# Reshaping a nanobody's interface with a DUF4286 protein

The target was a DUF4286 domain-containing protein from Capnocytophaga: MYIYNLTSVVSIEVQKQWLDWLKNEYALSIKNKGQIDEIRVFKILNLEKEHTYAIHHQTSSPQNLMSFIQEDIPKIQAECFRKFSDKVLMFGTELKEIEL

The starting binder was a nanobody (VHH): EVQLVESGGRLVRTGGSLRLSCAASGFTFSNYLMGWFRQAPGKEREVVAAIYKSDSVPTHASFVKGRFTISRDNAKNTVYLQMNSLKPEDTAVYYCAAYNVFARSPREALIYWGQGTQVTVSS

The two are predicted to dock like this:
């Protein structure tokens, strides 16, 4: 299992709009392309002053993950930047599941 | 040191045209999302346009309505905003911005801003 984890630090003033965008535009556009099998969103707990989320984009295909990162992430980041400016900061890492 | 330096802002008449430039240094220009923002007095800064790589489809705000075009020249580390059919409501300070779309840490995710260039559109 391969994951691109996109960590998003979201200011309180845009949190509702950002979650709405995630649900109504972000997840649908990605699933329609078929490169990503599942999207899961987690709120990071026990942070004092920030609303931070982890967005997991899962696929069994490392080639699909790399295509998603190279082709779709820049477009997603551009739309997020246009809508939310510096009120949302995002950074990400590629993950491979290690079976125990 | 990252630097973004805007130029080209001036007074123009309604219906006129203007080209803004933003010279970038201190980072690998081709890897960054580049954007133009504007801020009118008493208003929040708003995005005008953004572009990633010269081959990508640029994003323009809806109020632009085809009047403005963002472009970039990676050989010159420069992003441009061509502004046509200017209206008094386009009067603002225009800012260049740079963002690393492959940031891997909070520090890398910081947006870099230029100092701004004033555009004034007279009746």

The site spanned a helical stretch of the target from I69 to R82, a loop from S85 to K87, and a strand from V88 to E94. The nanobody's CDR1 and CDR2 loops met the helical stretch, its framework reached the target's loop, and CDR3 lay across both helix and strand.

Every structure and binding verdict here came from computation rather than experiment. Residues are numbered sequentially along each chain, not by an antibody scheme. Each variant was built from and compared with the best design so far, called the parent.

## 1. V101L/A109K

In the binder's CDR3, V101 rested against target P74 and Q77, and A109 against target F91. The predicted call on V101L/A109K was worse binding, so the parent stayed.

L101 kept valine's contacts and added a backbone hydrogen bond to target Q77, but K109 found no steady partner. Binder L110 settled onto target L89 and F91, while binder A103 lost F91 and F102 lost target I69. Disturbed CDR3 packing may have outweighed the gains.

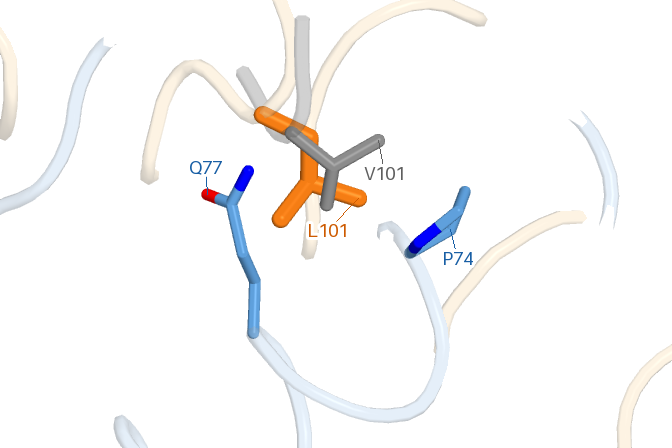
V101L beside target P74 and Q77, with the old side chain gray, the new one orange and target residues blue. These views use one predicted model apiece and draw its polar contacts as dashes; the discussion ignores those that don't recur across predictions.

## 2. L33Y/R104W

L33 in CDR1 touched target A78 and F81, and R104 in CDR3 formed a salt bridge with target E94. When L33Y/R104W was tried, modelled binding dropped sharply, and both swaps were discarded.

The variant could not be placed reliably on the target. Tyrosine might have crowded the helix, and tryptophan lacks the charge for a salt bridge, but the effects could not be separated.

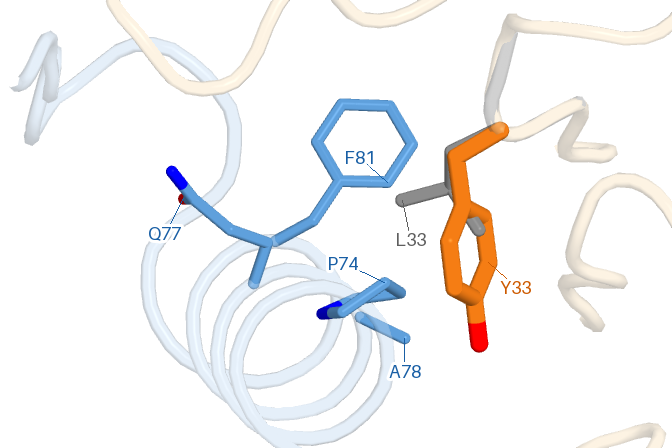
L33Y near target P74, Q77, A78 and F81, with the variant laid onto the parent's pose.

## 3. R104L/S105V

Binder R104 paired with target E94, while its neighbour S105 only grazed target F91. Scoring R104L/S105V suggested much poorer binding, and the parent was retained.

No dependable bound structure emerged. Leucine removed the positive charge, and β-branched valine could have restricted the loop's backbone, so either might have contributed.

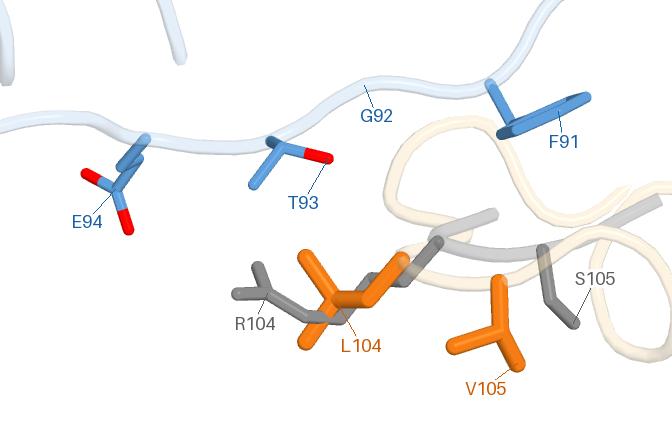
R104L/S105V beside target F91, G92, T93 and E94.

## 4. Y99F/F102L

In CDR3, Y99 lay against target Q77 and hydrogen-bonded to both Q77 and the target's M90 backbone. Binder F102 covered target I69 and P74. On evaluation, Y99F/F102L neither helped nor hurt predicted binding appreciably, so the parent stood.

F99 still touched target Q77 but, lacking a hydroxyl, gave up the hydrogen bonds. L102 merely brushed target I69 and I73, and framework F37 and E44 lost target S85 and K87, respectively. The contacts did not explain why these losses cost so little.

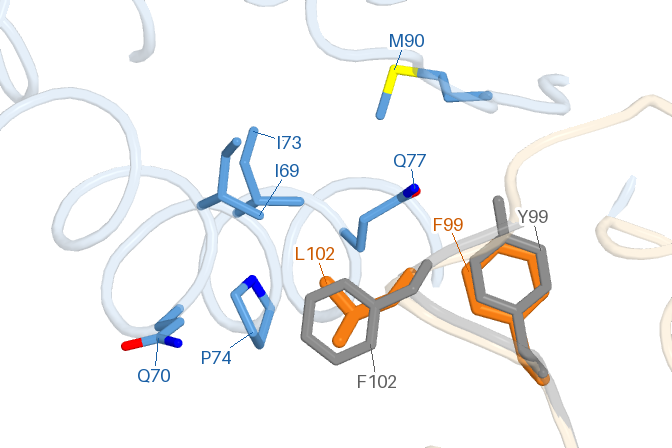
Y99F/F102L among target I69, I73, P74, Q77 and M90.

## 5. L33Y/R104V

Binder L33 sat on target A78 and F81, and R104 complemented the charge of target E94. For L33Y/R104V, the computed call was far worse binding, and neither swap was kept.

The binding geometry was uncertain. As in variant 2, added bulk at position 33 came with lost charge at 104, leaving the cause ambiguous.

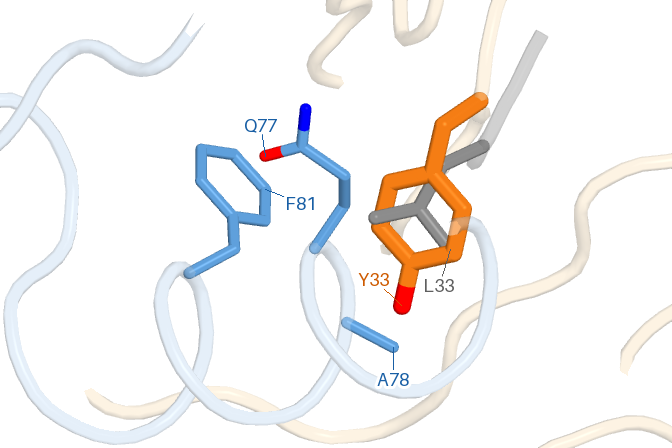
L33Y beside target Q77, A78 and F81.

## 6. V101Y

V101 in CDR3 nestled against target P74 and Q77. With V101Y, binding fell in the model, so valine remained.

There was no trustworthy pose to inspect. Because this swap came alone, the loss belonged to tyrosine, whose ring was perhaps too large for the space beside the helix.

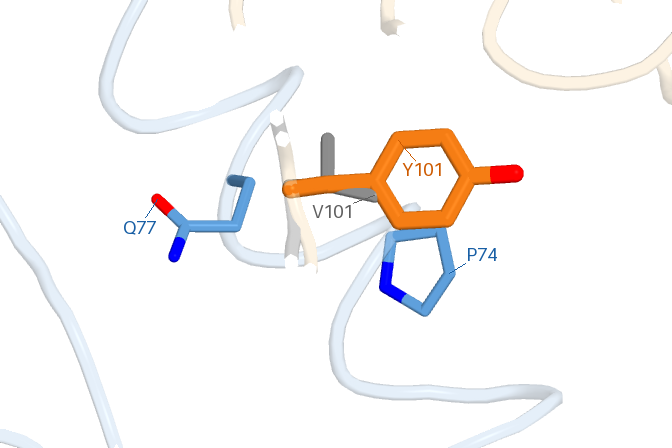
V101Y next to target P74 and Q77.

## 7. Y52F/P58A

In CDR2, Y52 leaned on target P74, whereas P58 had no lasting target contact. Scoring Y52F/P58A suggested better binding, and this variant became the parent.

F52 stayed on target P74. Binder V57 gained target P74 and K75, and T59 reached target A78, although Y99 lost its hydrogen bond to target Q77. Removing the hydroxyl or proline's backbone constraint may have let CDR2 settle closer to the helix, but neither swap could be credited alone.

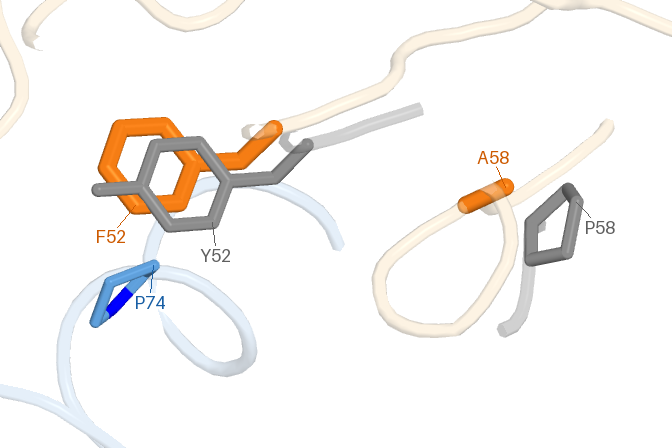
Y52F/P58A with target P74.

## 8. F52S

The ring of binder F52 lay against target P74. On evaluation, F52S hurt predicted binding and was dropped.

Serine scarcely reached P74, and binder V57 lost that residue too. Binder Y99 regained its hydrogen bond to target Q77, but the salt bridges from framework E44 and R45 to target K87 and D86 disappeared. A small polar side chain was probably a poor cover for proline's nonpolar ring.

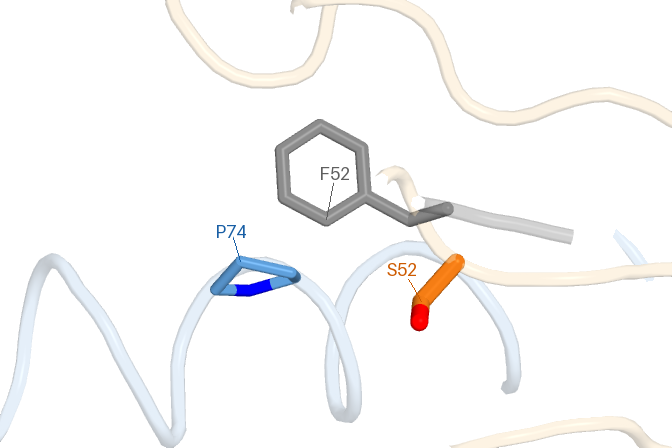
F52S beside target P74.

## 9. F52T

This swap again replaced the binder's aromatic contact with target P74. The predicted call on F52T was worse binding, so phenylalanine stayed.

T52 still touched P74, but binder V57 lost it and T59 lost target A78. Reaching the proline was apparently insufficient, and the larger ring may also have supported neighbouring CDR2 residues.

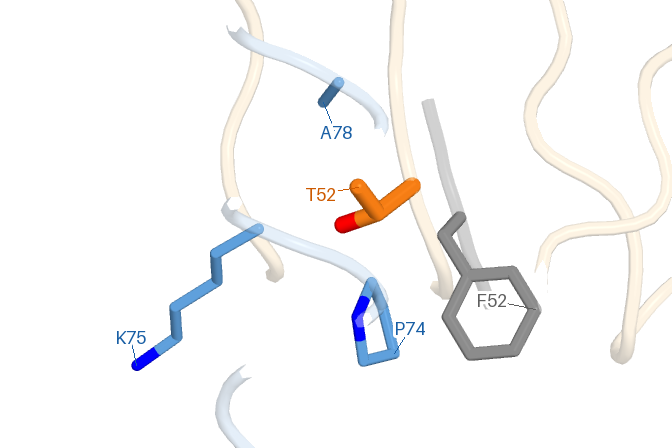
F52T near target P74, K75 and A78.

## 10. L33F

L33 in CDR1 fitted against target A78 and F81. When L33F was tried, modelled binding declined, and leucine was kept.

F33 touched the same residues, yet binder V57, T59 and F102 lost target P74, A78 and I69, respectively. The rigid ring may have acted as a wedge, keeping its own contacts while lifting other parts of the binder away.

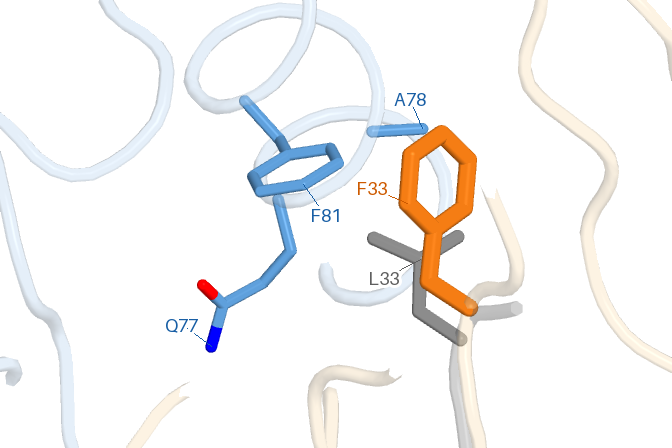
L33F against target Q77, A78 and F81.

## 11. K53R/V57I

In CDR2, K53 skimmed target Q70, and V57 contacted target P74 and K75. Scoring K53R/V57I suggested stronger binding, and both swaps passed into the new parent.

R53 remained at the fringe of Q70, I57 rested on K75, and binder A50 gained contact with target F81. Isoleucine's extra carbon might have improved the fit against the aliphatic part of K75, but the contacts did not establish which swap mattered.

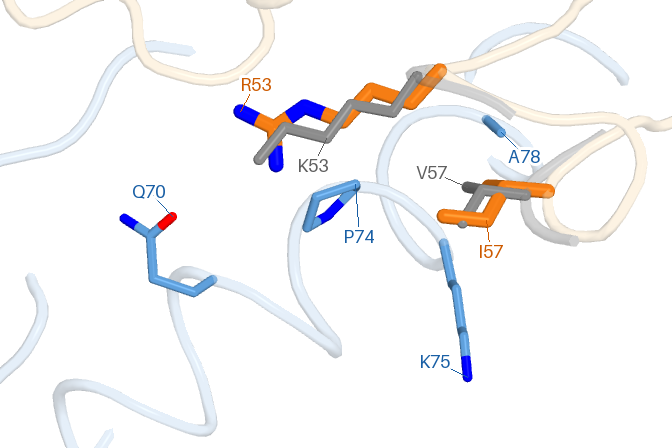
K53R/V57I near target Q70, P74, K75 and A78.

## 12. F52M/R104T

Binder F52 covered target P74, while R104 lay along target T93 and paired with E94. On evaluation, F52M/R104T badly hurt predicted binding, leaving the parent unchanged.

The complex could not be modelled with confidence. The variant gave up an aromatic ring at the helix and a positive charge at the strand, and either loss could have mattered.

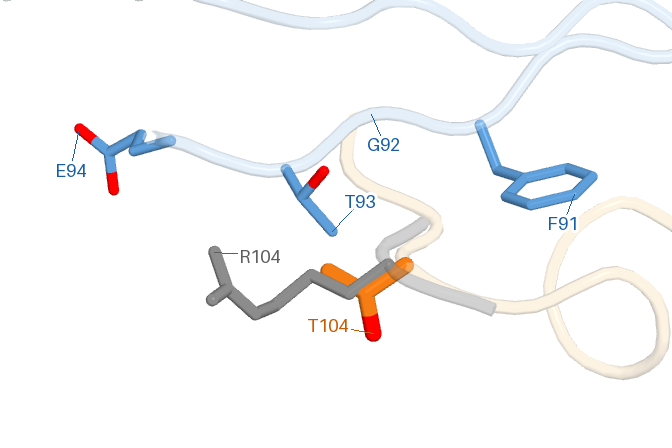
R104T beside target F91, G92, T93 and E94.

## 13. Y99K

In this parent, Y99 of CDR3 hydrogen-bonded to the backbone of target M90. The computed call on Y99K was better binding, and it was carried forward.

K99 exchanged that bond for one to target Q77 and lay against target F81, while binder L33 gained contact with Q77. Lysine probably suited this mixed surface because its flexible hydrocarbon stem could meet the aromatic ring while its amino group reached the glutamine.

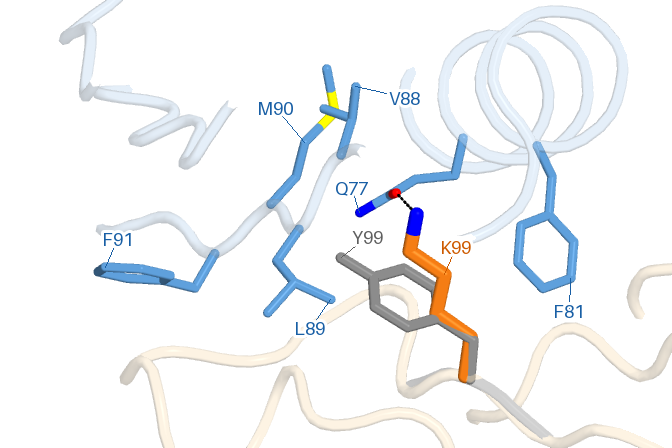
Y99K among target Q77, F81, M90 and F91.

## 14. A109K

The methyl group of binder A109 sat against target F91. With A109K tried alone, binding fell steeply in the model, and alanine was retained.

K109 made no consistent target contact. As in variant 1, binder L110 moved onto target L89 and F91 while A103 lost F91, and here binder I111 also lost target D86. The recurring pattern suggested that a long, charged side chain could not occupy alanine's place and forced CDR3 to rearrange.

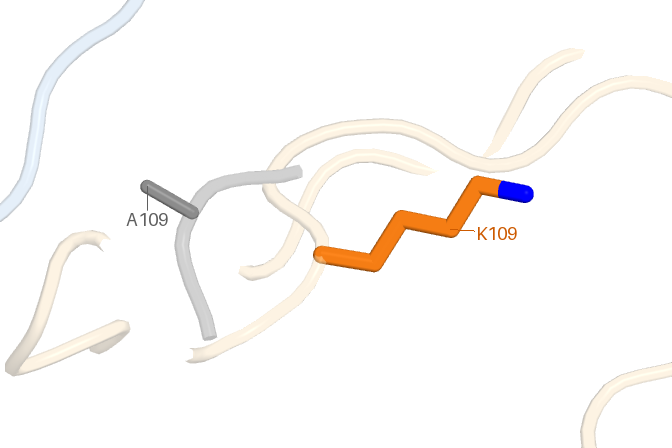
A109K with the old binder laid onto the new pose and no target residue close enough to draw.

## 15. L33F

Binder L33 now touched target Q77 as well as A78 and F81. Scoring L33F in this parent suggested far poorer binding, and the swap was rejected.

F33 kept A78 and F81 but lost Q77. Binder V101 also lost its packing against Q77, and T59 lost A78. The penalty exceeded that in variant 10, perhaps because the arrangement around binder K99 left less room for a ring.

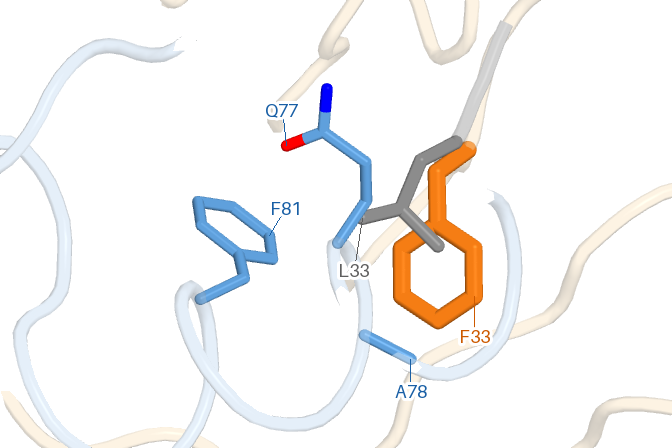
L33F beside target Q77, A78 and F81.

## 16. R104I/S105R

Binder R104 contacted target T93 and bridged to E94, while S105 lightly touched target F91. On evaluation, R104I/S105R greatly weakened predicted binding, so the parent stayed.

I104 only brushed target F91, G92 and T93, and R105 grazed F91 without taking over the bridge to E94. Framework R45 also lost its salt bridge with target D86. Net charge was preserved, suggesting that the arginine's placement mattered.

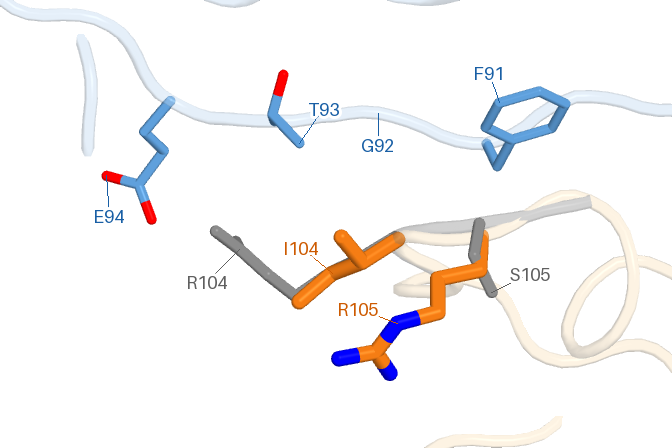
R104I/S105R along target F91, G92, T93 and E94.

## 17. A103F/P106Q

In CDR3, A103 and P106 both pressed against target F91, and A103 formed a backbone-to-backbone hydrogen bond with target G92. The predicted call on A103F/P106Q was much worse binding, and neither swap was adopted.

The variant's position on the target was unresolved. Phenylalanine may have obstructed the close approach of the backbones, or losing proline may have loosened the loop.

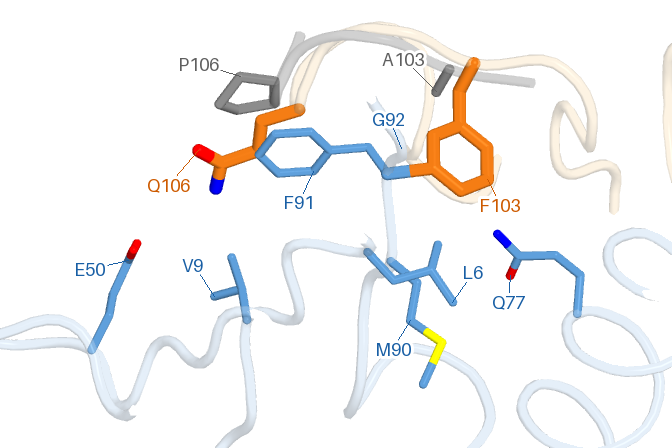
A103F/P106Q with nearby target residues including Q77, M90, F91 and G92.

## The final design

The best design was variant 13, which carried Y52F/K53R/V57I/P58A/Y99K. It was predicted to bind far better than the starting nanobody, and its interface was modelled with confidence.

Its sequence was: EVQLVESGGRLVRTGGSLRLSCAASGFTFSNYLMGWFRQAPGKEREVVAAIFRSDSIATHASFVKGRFTISRDNAKNTVYLQMNSLKPEDTAVYYCAAKNVFARSPREALIYWGQGTQVTVSS

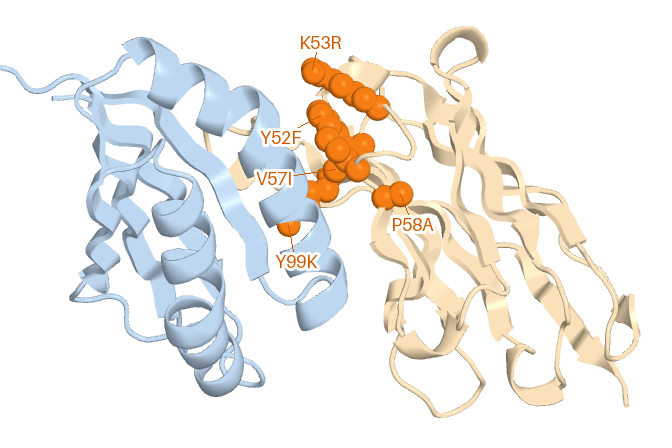
The whole final complex, with the target pale blue, the binder pale orange and side chains that differ from the start shown as orange spheres.

## What this target wants from a binder

Along the helix, the predictions favored nonpolar side chains of the appropriate size. Binder F52 covered target P74, with I57 and T59 extending the contact over K75, A78 and R82. Serine and threonine were poorer choices at 52. The CDR2 gains came in pairs, so their individual contributions remained unknown. More bulk was no general remedy: leucine was preferred to phenylalanine at binder position 33, and valine to tyrosine at 101. At 99, the predictions favored lysine, which offered both a hydrogen bond to target Q77 and packing against F81.

Along the strand, they favored keeping the compact binder residues A103, P106 and A109 around target F91, with the backbone bond to G92 intact and binder R104 paired with target E94. Lysine at 109 was costly by itself. Every variant lacking R104 was predicted to bind far worse, although each carried another swap.

At the target's loop, framework E44 and R45 paired with target K87 and D86, though neither was tested directly. Overall, the predictions favored preserving these charge pairs and avoiding large side chains where smaller ones already fitted.